User: The target is a TlpA family protein disulfide reductase from Pseudomonadota, and the binder is a nanobody.

Target sequence: MNSGTRGQRRFFLGALLCCLLQSAWAFKEGAPAPAVEAKTLDGKSFKLSGEMGRVVIVNFWASWCAPCRQEMPALESYYQLHKAEGLRVLAISMDEPADDATVRELMRAYGFPAALQRDADFKAYGRIWRMPMTFVIDRQGVLRKDGSVGEPKVDLPLLEKIVTPLLQAAN

Starting nanobody: DVQLVESGGGVVQPGGSLRLSCVASGYDVGSNSMGWYRQAPGKEREKVAHIFSGGSKWYADSAKGRFTISRDESKNTVYLQMNSLRPEDTAAYYCRAFDDEIFPSYWGQGTLVTVSS

Folding the sequences together gives this model.
Amino acid sequence: MNSGTRGQRRFFLGALLCCLLQSAWAFKEGAPAPAVEAKTLDGKSFKLSGEMGRVVIVNFWASWCAPCRQEMPALESYYQLHKAEGLRVLAISMDEPADDATVRELMRAYGFPAALQRDADFKAYGRIWRMPMTFVIDRQGVLRKDGSVGEPKVDLPLLEKIVTPLLQAAN
Amino acid sequence: DVQLVESGGGVVQPGGSLRLSCVASGYDVGSNSMGWYRQAPGKEREKVAHIFSGGSKWYADSAKGRFTISRDESKNTVYLQMNSLRPEDTAAYYCRAFDDEIFPSYWGQGTLVTVSS
């Protein structure tokens, strides 16, 4: 019996399974932020799990990425204004190893920490399919901005809108 | 479909000069970053020069003062002027075009430079 009912059942179950697998990789605003850790360019260790009580910006960028470089002055200005208020920044370069020298030279202009791709574990963020991506994590380790959706670039008004209230919130 | 075609390689004596060209199609060299890389036998590929979309330039220490990257938007071409060549500059030279998305970036097939006495 070549019933469309059996075909529809198997197709329907297969589609449901695909949706569940997709959910296993999803992170969302209001939930615990995905884990990340790195050795920064200055040799220091960064682990998100060690940043409880701080607001954390995780930024994915590349030296050759024009919109990434366009946003970095704003991120630097914001970082310098707020780093004493419990703001942490980790900028993970998606550059290939052949570009490591370019990354190090560009980062001399900025005070926020950065890491080479090879020195970072960001698997919990999934595939970095566009740049820039900027994630904002509150003092309780909760994701407040999902960098994979919406506008890719940040600027000072957006940082003030999203991050400043989190800095002002009680620990 | 981006294609990059390098030319201008060859055999040259130490102290000589070569100008490499990278002609792009399906890609606008004036709006994006472009780079020159090289790979010597038995070595990892390394970046020697980069021109950013805004026109600023970067050079590896090994190339600084001797190599100049430039572009001609009317010919959709990026150049590497190599002066004061040394035997250690012997390598396959590749141009690379960048995309704001992580993958794929685009590579040329390469042009050989041999500096020998």
């Amino acid at each position: 019996m070549n019933s469309g009912t059996r075909g529809q059942r198997r197709f329907f179950l297969g589609a449901l399974l695909c949706c569940l697998l997709q959910s296993a990789w999803a992170f969302k605003e209001g939930a615990p932020a995905p884990a990340v850790e790195a050795k920064t360019l200055d040799g220091k260790s960064f682990k998100l799990s060690g940043e409880m009580g701080r607001v954390v910006i995780v930024n994915f960028w590349a030296s050759w990425c024009a919109p990434c470089r366009q946003e970095m002055p704003a991120l630097e200005s914001y970082y310098q204004l707020h780093k004493a208020e419990g703001l942490r920044v980790l900028a993970i370069s998606m550059d290939e190893p052949a570009d490591d020298a370019t990354v190090r030279e560009l980062m001399r202009a900025y005070g926020f920490p950065a890491a080479l791709q090879r020195d970072a574990d960001f698997k919990a963020y999934g595939r970095i399919w566009r740049m820039p991506m900027t994630f904002v994590i509150d003092r309780q380790g909760v994701l407040r901005k999902d960098g994979s959706v919406g506008e890719p670039k940040v600027d000072l008004p957006l940082l003030e809108k999203i991050v400043t209230p989190l800095l002002q919130a009680a620990n | 479909d981006v294609q990059l075609v390098e030319s201008g390689g060859g055999v040259v004596q130490p102290g000589g000069s070569l100008r490499l060209s990278c002609v792009a199609s399906g890609y606008d060299v004036g709006s994006n970053s472009m780079g020159w890389y090289r790979q010597a036998p038995g070595k990892e590929r390394e970046k020697v020069a980069h021109i950013f979309s805004g026109g600023s330039k970067w050079y590896a220490d090994s190339a600084k003062g001797r190599f100049t990257i430039s572009r001609d938007e009317s010919k959709n071409t990026v150049y590497l002027q190599m002066n004061s060549l040394r035997p250690e500059d012997t390598a396959a030279y590749y141009c690379r075009a960048f995309d704001d998305e992580i993958f794929p970036s685009y590579w040329g097939q390469g042009t050989l430079v041999t500096v020998s006495s």

What does the site look like?

Reply: It combines loops and helices. The nanobody's CDRs gather around the target's Trp64, Pro67 and Arg69, while its framework and CDR2 meet a helix running from the target's Ala98 to Glu105. Numbering is sequential along each chain, with no antibody scheme. All structures and outcomes here are computed, and none is measured in the lab.

User: In CDR1, Ser33 hydrogen-bonds to the backbone of the target's Trp64. What does Ser33Asn do?

Reply: The modelled interaction stays about the same, so the starting design remains the current lead. Asn33 only grazes Trp64, but the binder's Phe52 now rests against that tryptophan, perhaps compensating.

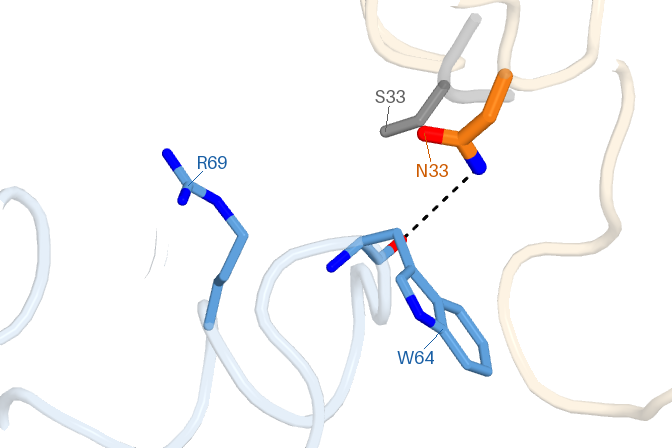
Ser33Asn beside the target's Trp64 and Arg69, with the old side chain gray, the new one orange and target residues blue. In every panel, a dashed line is a polar contact in that particular model; only those that persist from model to model count as bonds in the text.

User: In CDR3, Asp99 grazes the target's Trp64, Asp100 lies against its Pro67, and Ile102 has no steady contact. What about Asp99Ile, Asp100Ile and Ile102Trp together?

Reply: This mutant is predicted to bind worse. It has no reliable pose, so contacts cannot explain the loss or single out an edit.

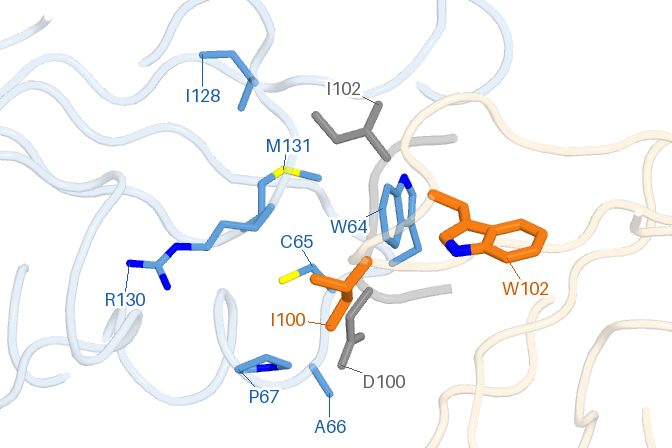
Asp100Ile and Ile102Trp with the target's Trp64, Pro67 and Met131.

User: Ser53 in CDR2 just brushes the target's Ala66. How does Ser53Met fare?

Reply: The modelled interaction gets weaker, and the nanobody's placement becomes uncertain. Methionine may be too long for this spot, though no dependable structure shows that.

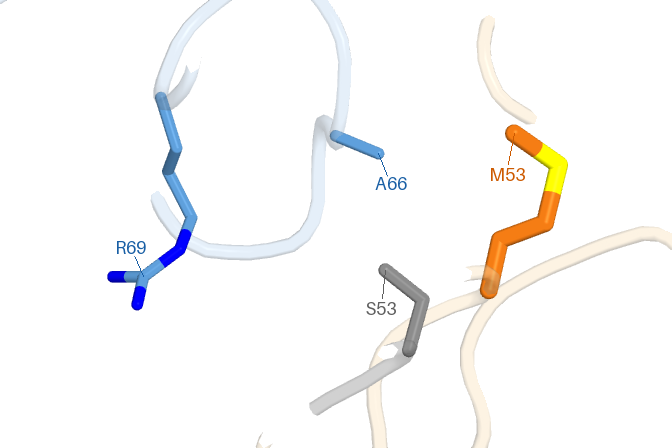
Ser53Met near the target's Ala66 and Arg69.

User: Suppose Ser33Leu, Asp99Leu and Asp100Lys are combined. The serine bonds to the target's Trp64 backbone, and the aspartates sit by its Trp64 and Pro67.

Reply: Predicted binding is far worse, again without a trustworthy pose. Leucine cannot make serine's side-chain hydrogen bond, and lysine reverses a charge, but the edits' effects cannot be separated.

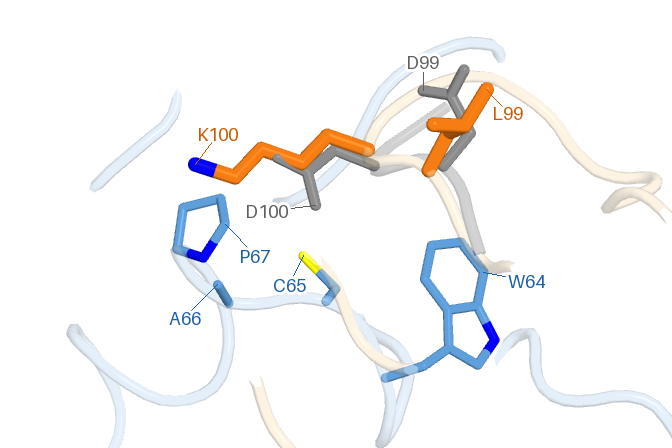
Asp100Lys and Asp99Leu, laid onto the earlier design's pose, near the target's Trp64 and Pro67.

User: Phe52 rests on the target's Arg69, Glu101 skims its Trp129, and Phe103 has no steady partner. What happens with Phe52Ile, Glu101Tyr and Phe103Met?

Reply: The modelled interaction gets much stronger, and this mutant becomes the current lead. Ile52 fits against the target's Trp64 and Ala66. Tyr101 lies against the target's Pro67, Pro132 and Pro152, and forms a backbone-to-backbone hydrogen bond with its Met131. Met103 touches that same methionine and makes a similar bond with the target's Trp129. In the framework, Lys47 gains a hydrogen bond to the target's Ser63.

Aromatic rings pack well on prolines, and backbone pairing can anchor a loop, so CDR3 probably gains a firmer seat. The credit belongs to the edits as a group.

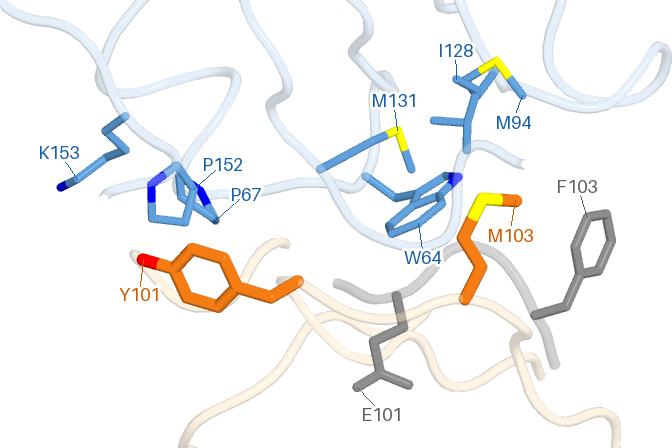
Phe103Met and Glu101Tyr among the target's Trp64, Pro67, Met131 and Pro152.

User: The binder's Phe98 leans on the target's Trp64. Does Phe98Tyr matter?

Reply: Predicted binding is essentially unchanged, and the current lead keeps phenylalanine. Tyr98 leans on the same tryptophan, though the binder's Tyr101 loses touch with the target's Pro132. The added hydroxyl seems to contribute little.

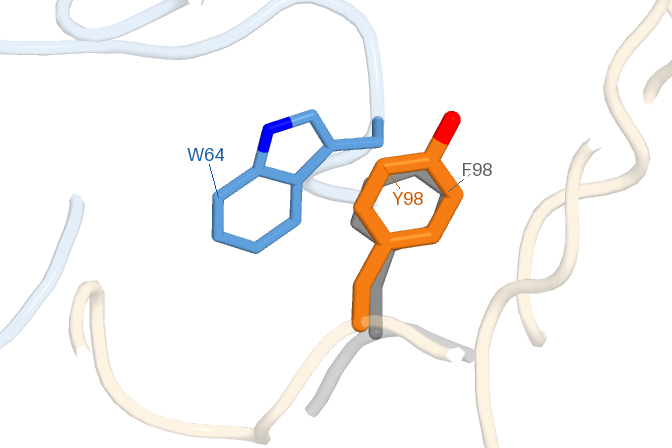
Phe98Tyr next to the target's Trp64.

User: And Phe98Arg, at that same contact with the target's Trp64?

Reply: That mutant is predicted to bind worse. Arg98 still meets Trp64 and forms a salt bridge with the target's Asp99, but the binder's Arg96 loses its own bridge to that aspartate, and framework packing on the helix thins. The new arginine probably competes for a partner that is already served.

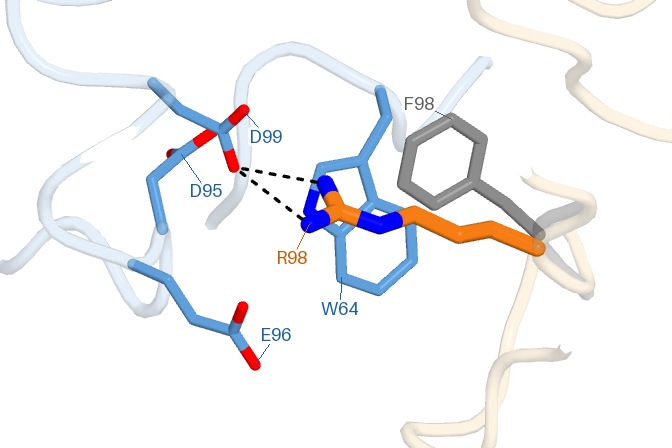
Phe98Arg with the target's Trp64, Glu96 and Asp99.

User: Trp58 in CDR2 covers the target's Ala101, Thr102 and Glu105, and hydrogen-bonds to that glutamate. What comes of Trp58Phe?

Reply: The modelled interaction gets much weaker. Phe58 still reaches Thr102 and Glu105, but the hydrogen bond and the Ala101 contact disappear, along with some framework and CDR3 packing. This helix likely needs tryptophan's broad ring and its NH donor, both of which phenylalanine lacks.

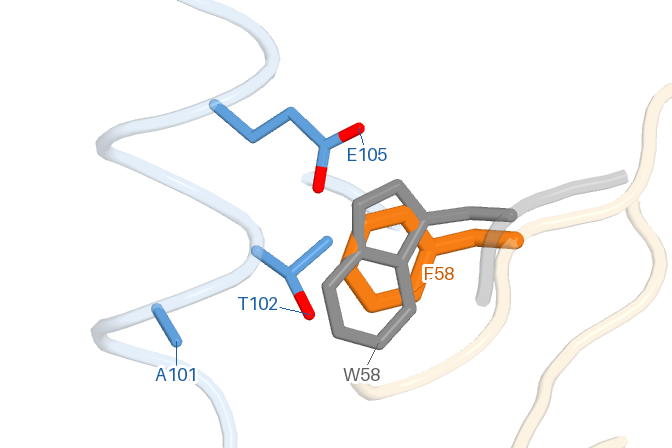
Trp58Phe against the target's Ala101, Thr102 and Glu105.

User: Pro104 in CDR3 makes no steady contact with the target. What does Pro104Ile do?

Reply: It is predicted to bind better and is carried forward as the current lead. Ile104 has no steady contact either, but neighbouring Met103 now also reaches the target's Met94, Ile128 and Arg130, while Tyr101 slips off the target's Pro132. Removing proline's backbone constraint may let the methionine settle more fully.

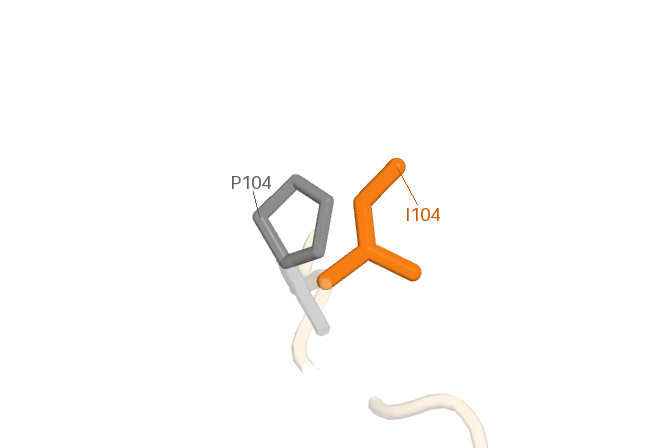
Pro104Ile, with no target residue close enough to be drawn.

User: The binder's Asp100 sits against the target's Pro67. How about Asp100Ala?

Reply: Predicted binding falls sharply. Ala100 contacts the target's Trp64 instead, and the binder's Tyr101 loses the target's Pro67 and Pro152 as well as its backbone bond with Met131. The aspartate plausibly holds the loop in a shape that presents the tyrosine.

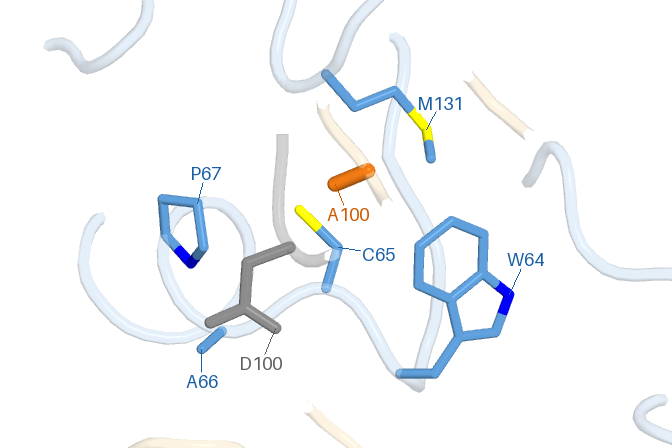
Asp100Ala near the target's Trp64, Pro67 and Met131.

User: Take Ser53Ala, Asp100Ser and Tyr101Ile together. On the target, Ser53 brushes Ala66, Asp100 meets Pro67, and Tyr101 packs against Pro67 and Pro152 while bonding to the Met131 backbone.

Reply: The modelled interaction gets weaker. Ala53 still brushes the target's Ala66. Ser100 moves onto the target's Trp64 and takes over the Met131 backbone bond, while Ile101 merely skims the target's Trp129 and Arg130. Losing the ring against the prolines is a likely cost, although no edit is isolated here.

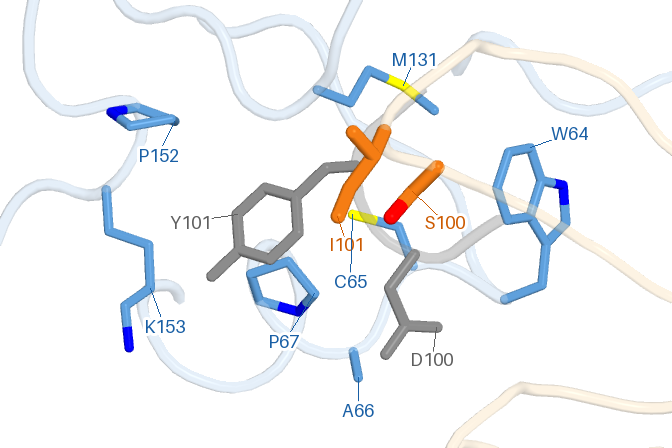
Asp100Ser and Tyr101Ile with the target's Trp64, Pro67, Met131 and Pro152.

User: Ser33 still bonds to the target's Trp64 backbone. What does Ser33Asn do in the current lead?

Reply: Here it is predicted to bind far worse. Asn33 keeps the bond, but the binder's Lys47 and His50 lose the target's Ser63, and Ile52 loses the target's Ala66. New hydrogen bonds from the binder's Lys47 and Asp100 evidently do not compensate. The starting design tolerates this edit, so the remodelled interface may have less room to adjust.

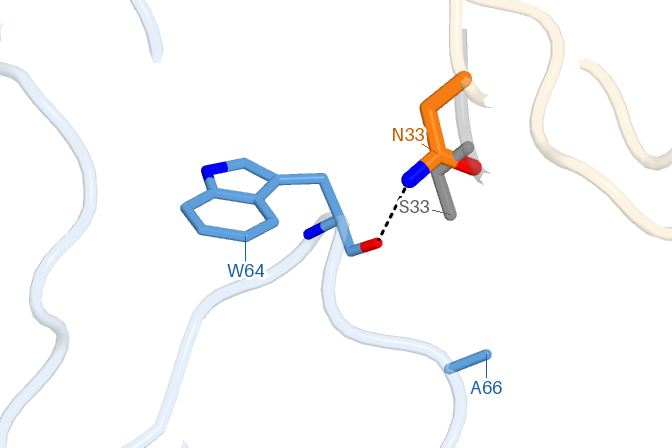
Ser33Asn by the target's Trp64 and Ala66.

User: What if Ser33Ile replaces that serine at the target's Trp64 backbone?

Reply: The modelled interaction again gets much weaker. Ile33 packs against Trp64 without a hydrogen bond, and the binder's Lys47 and His50 once more leave the target's Ser63. Since both polar and nonpolar replacements cause this, extra bulk is the likely problem.

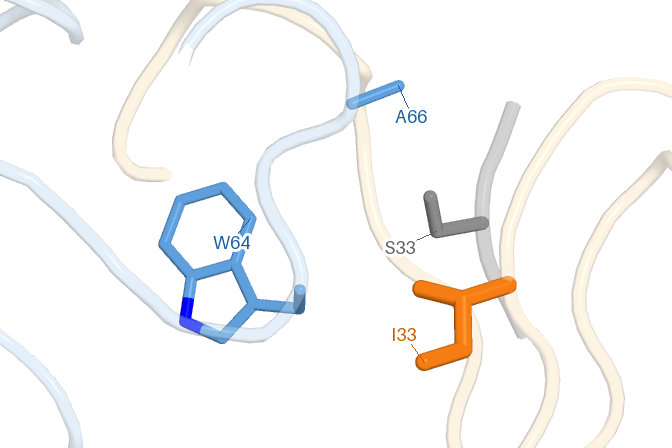
Ser33Ile by the target's Trp64 and Ala66.

User: The binder's Tyr59 hardly touches the target's Glu105. What is the effect of Tyr59Lys?

Reply: Predicted binding gets worse. Despite its opposite charge, Lys59 forms no salt bridge and remains just as marginal. The binder's Met103 loses the target's Ile128, but the contacts offer no clear explanation.

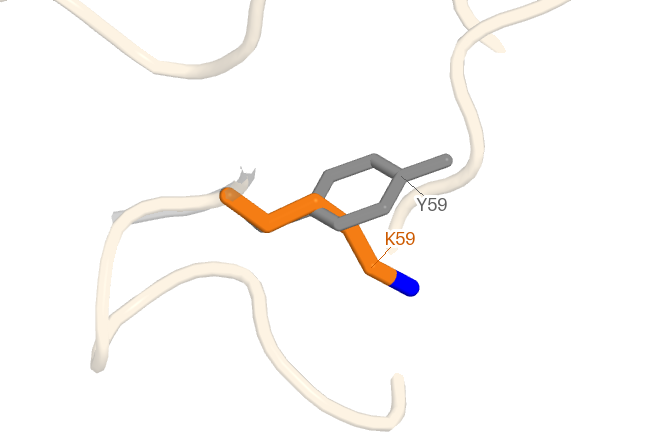
Tyr59Lys, with no target residue near enough to show.

User: Ser33 and Phe98 engage the target's Trp64, and Ile102 now rests on its Trp129. What about Ser33Ile, Phe98Pro and Ile102Met?

Reply: This mutant is predicted to bind much worse. Ile33 and Pro98 both touch Trp64, while Met102 only grazes the two tryptophans. The contacts with the target's Ser63 vanish, as with Ser33Ile alone, so that edit could account for the loss without the others.

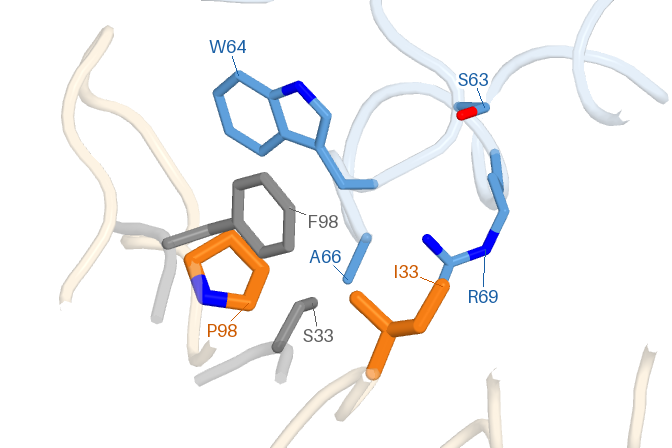
Ser33Ile and Phe98Pro with the target's Ser63, Trp64, Ala66 and Arg69.

User: The binder's Asp99 only grazes the target's Trp64. How does Asp99Met fare?

Reply: The modelled interaction gets stronger, making this the current lead. Met99 also just grazes Trp64, but the binder's Tyr101 regains the target's Pro132 as Ile102 leaves the target's Trp129. The benefit looks indirect, perhaps a shift in the loop. It need not extend to other hydrophobic residues, since isoleucine and leucine appear here only in combinations predicted to bind worse.

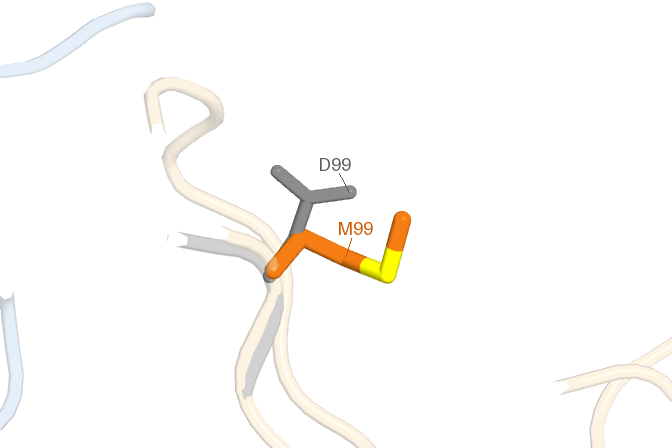
Asp99Met, with no target residue within drawing range.

User: Which design comes out best overall?

Reply: The one carrying Phe52Ile, Asp99Met, Glu101Tyr, Phe103Met and Pro104Ile. It is predicted to bind far better than the start, with a confidently modelled interface.

Its sequence: DVQLVESGGGVVQPGGSLRLSCVASGYDVGSNSMGWYRQAPGKEREKVAHIISGGSKWYADSAKGRFTISRDESKNTVYLQMNSLRPEDTAAYYCRAFMDYIMISYWGQGTLVTVSS

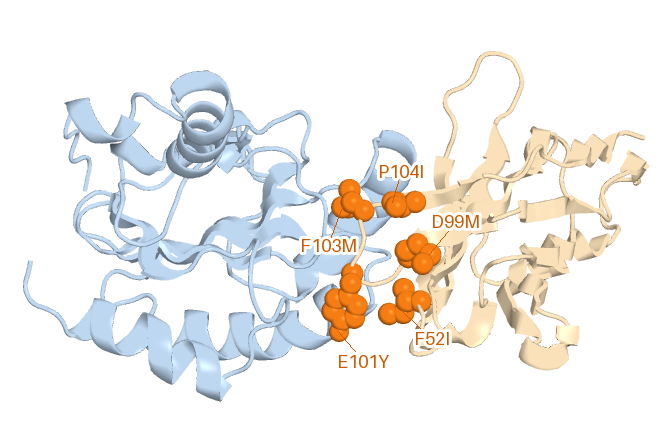
The whole final complex, with the target pale blue, the binder pale orange and side chains that differ from the start as orange spheres.

User: So what does this target want from a binder?

Reply: Around the target's Trp64, the predictions favor a small serine at binder position 33 to bond with the backbone, and an aromatic ring at 98. Ile52 packs nearby in the best design.

Along the target's helix, they favor tryptophan at 58 to cover the surface and bond to Glu105. The binder's Tyr37, Lys47 and Arg96 supply polar partners for the target's Asp99, and Arg96 also pairs with the target's Glu96.

In CDR3, they favor Asp100 beside a Tyr101 that lies on the target's prolines, and Met103 against its hydrophobic loop residues. Those last two also pair their backbones with the target's Met131 and Trp129. Methionine at 99 and isoleucine at 104 seem to help indirectly.

The predictions argue against bulk at binder position 33, methionine at 53, a smaller ring at 58, lysine at 59, a competing arginine at 98, and trimming Asp100 to alanine.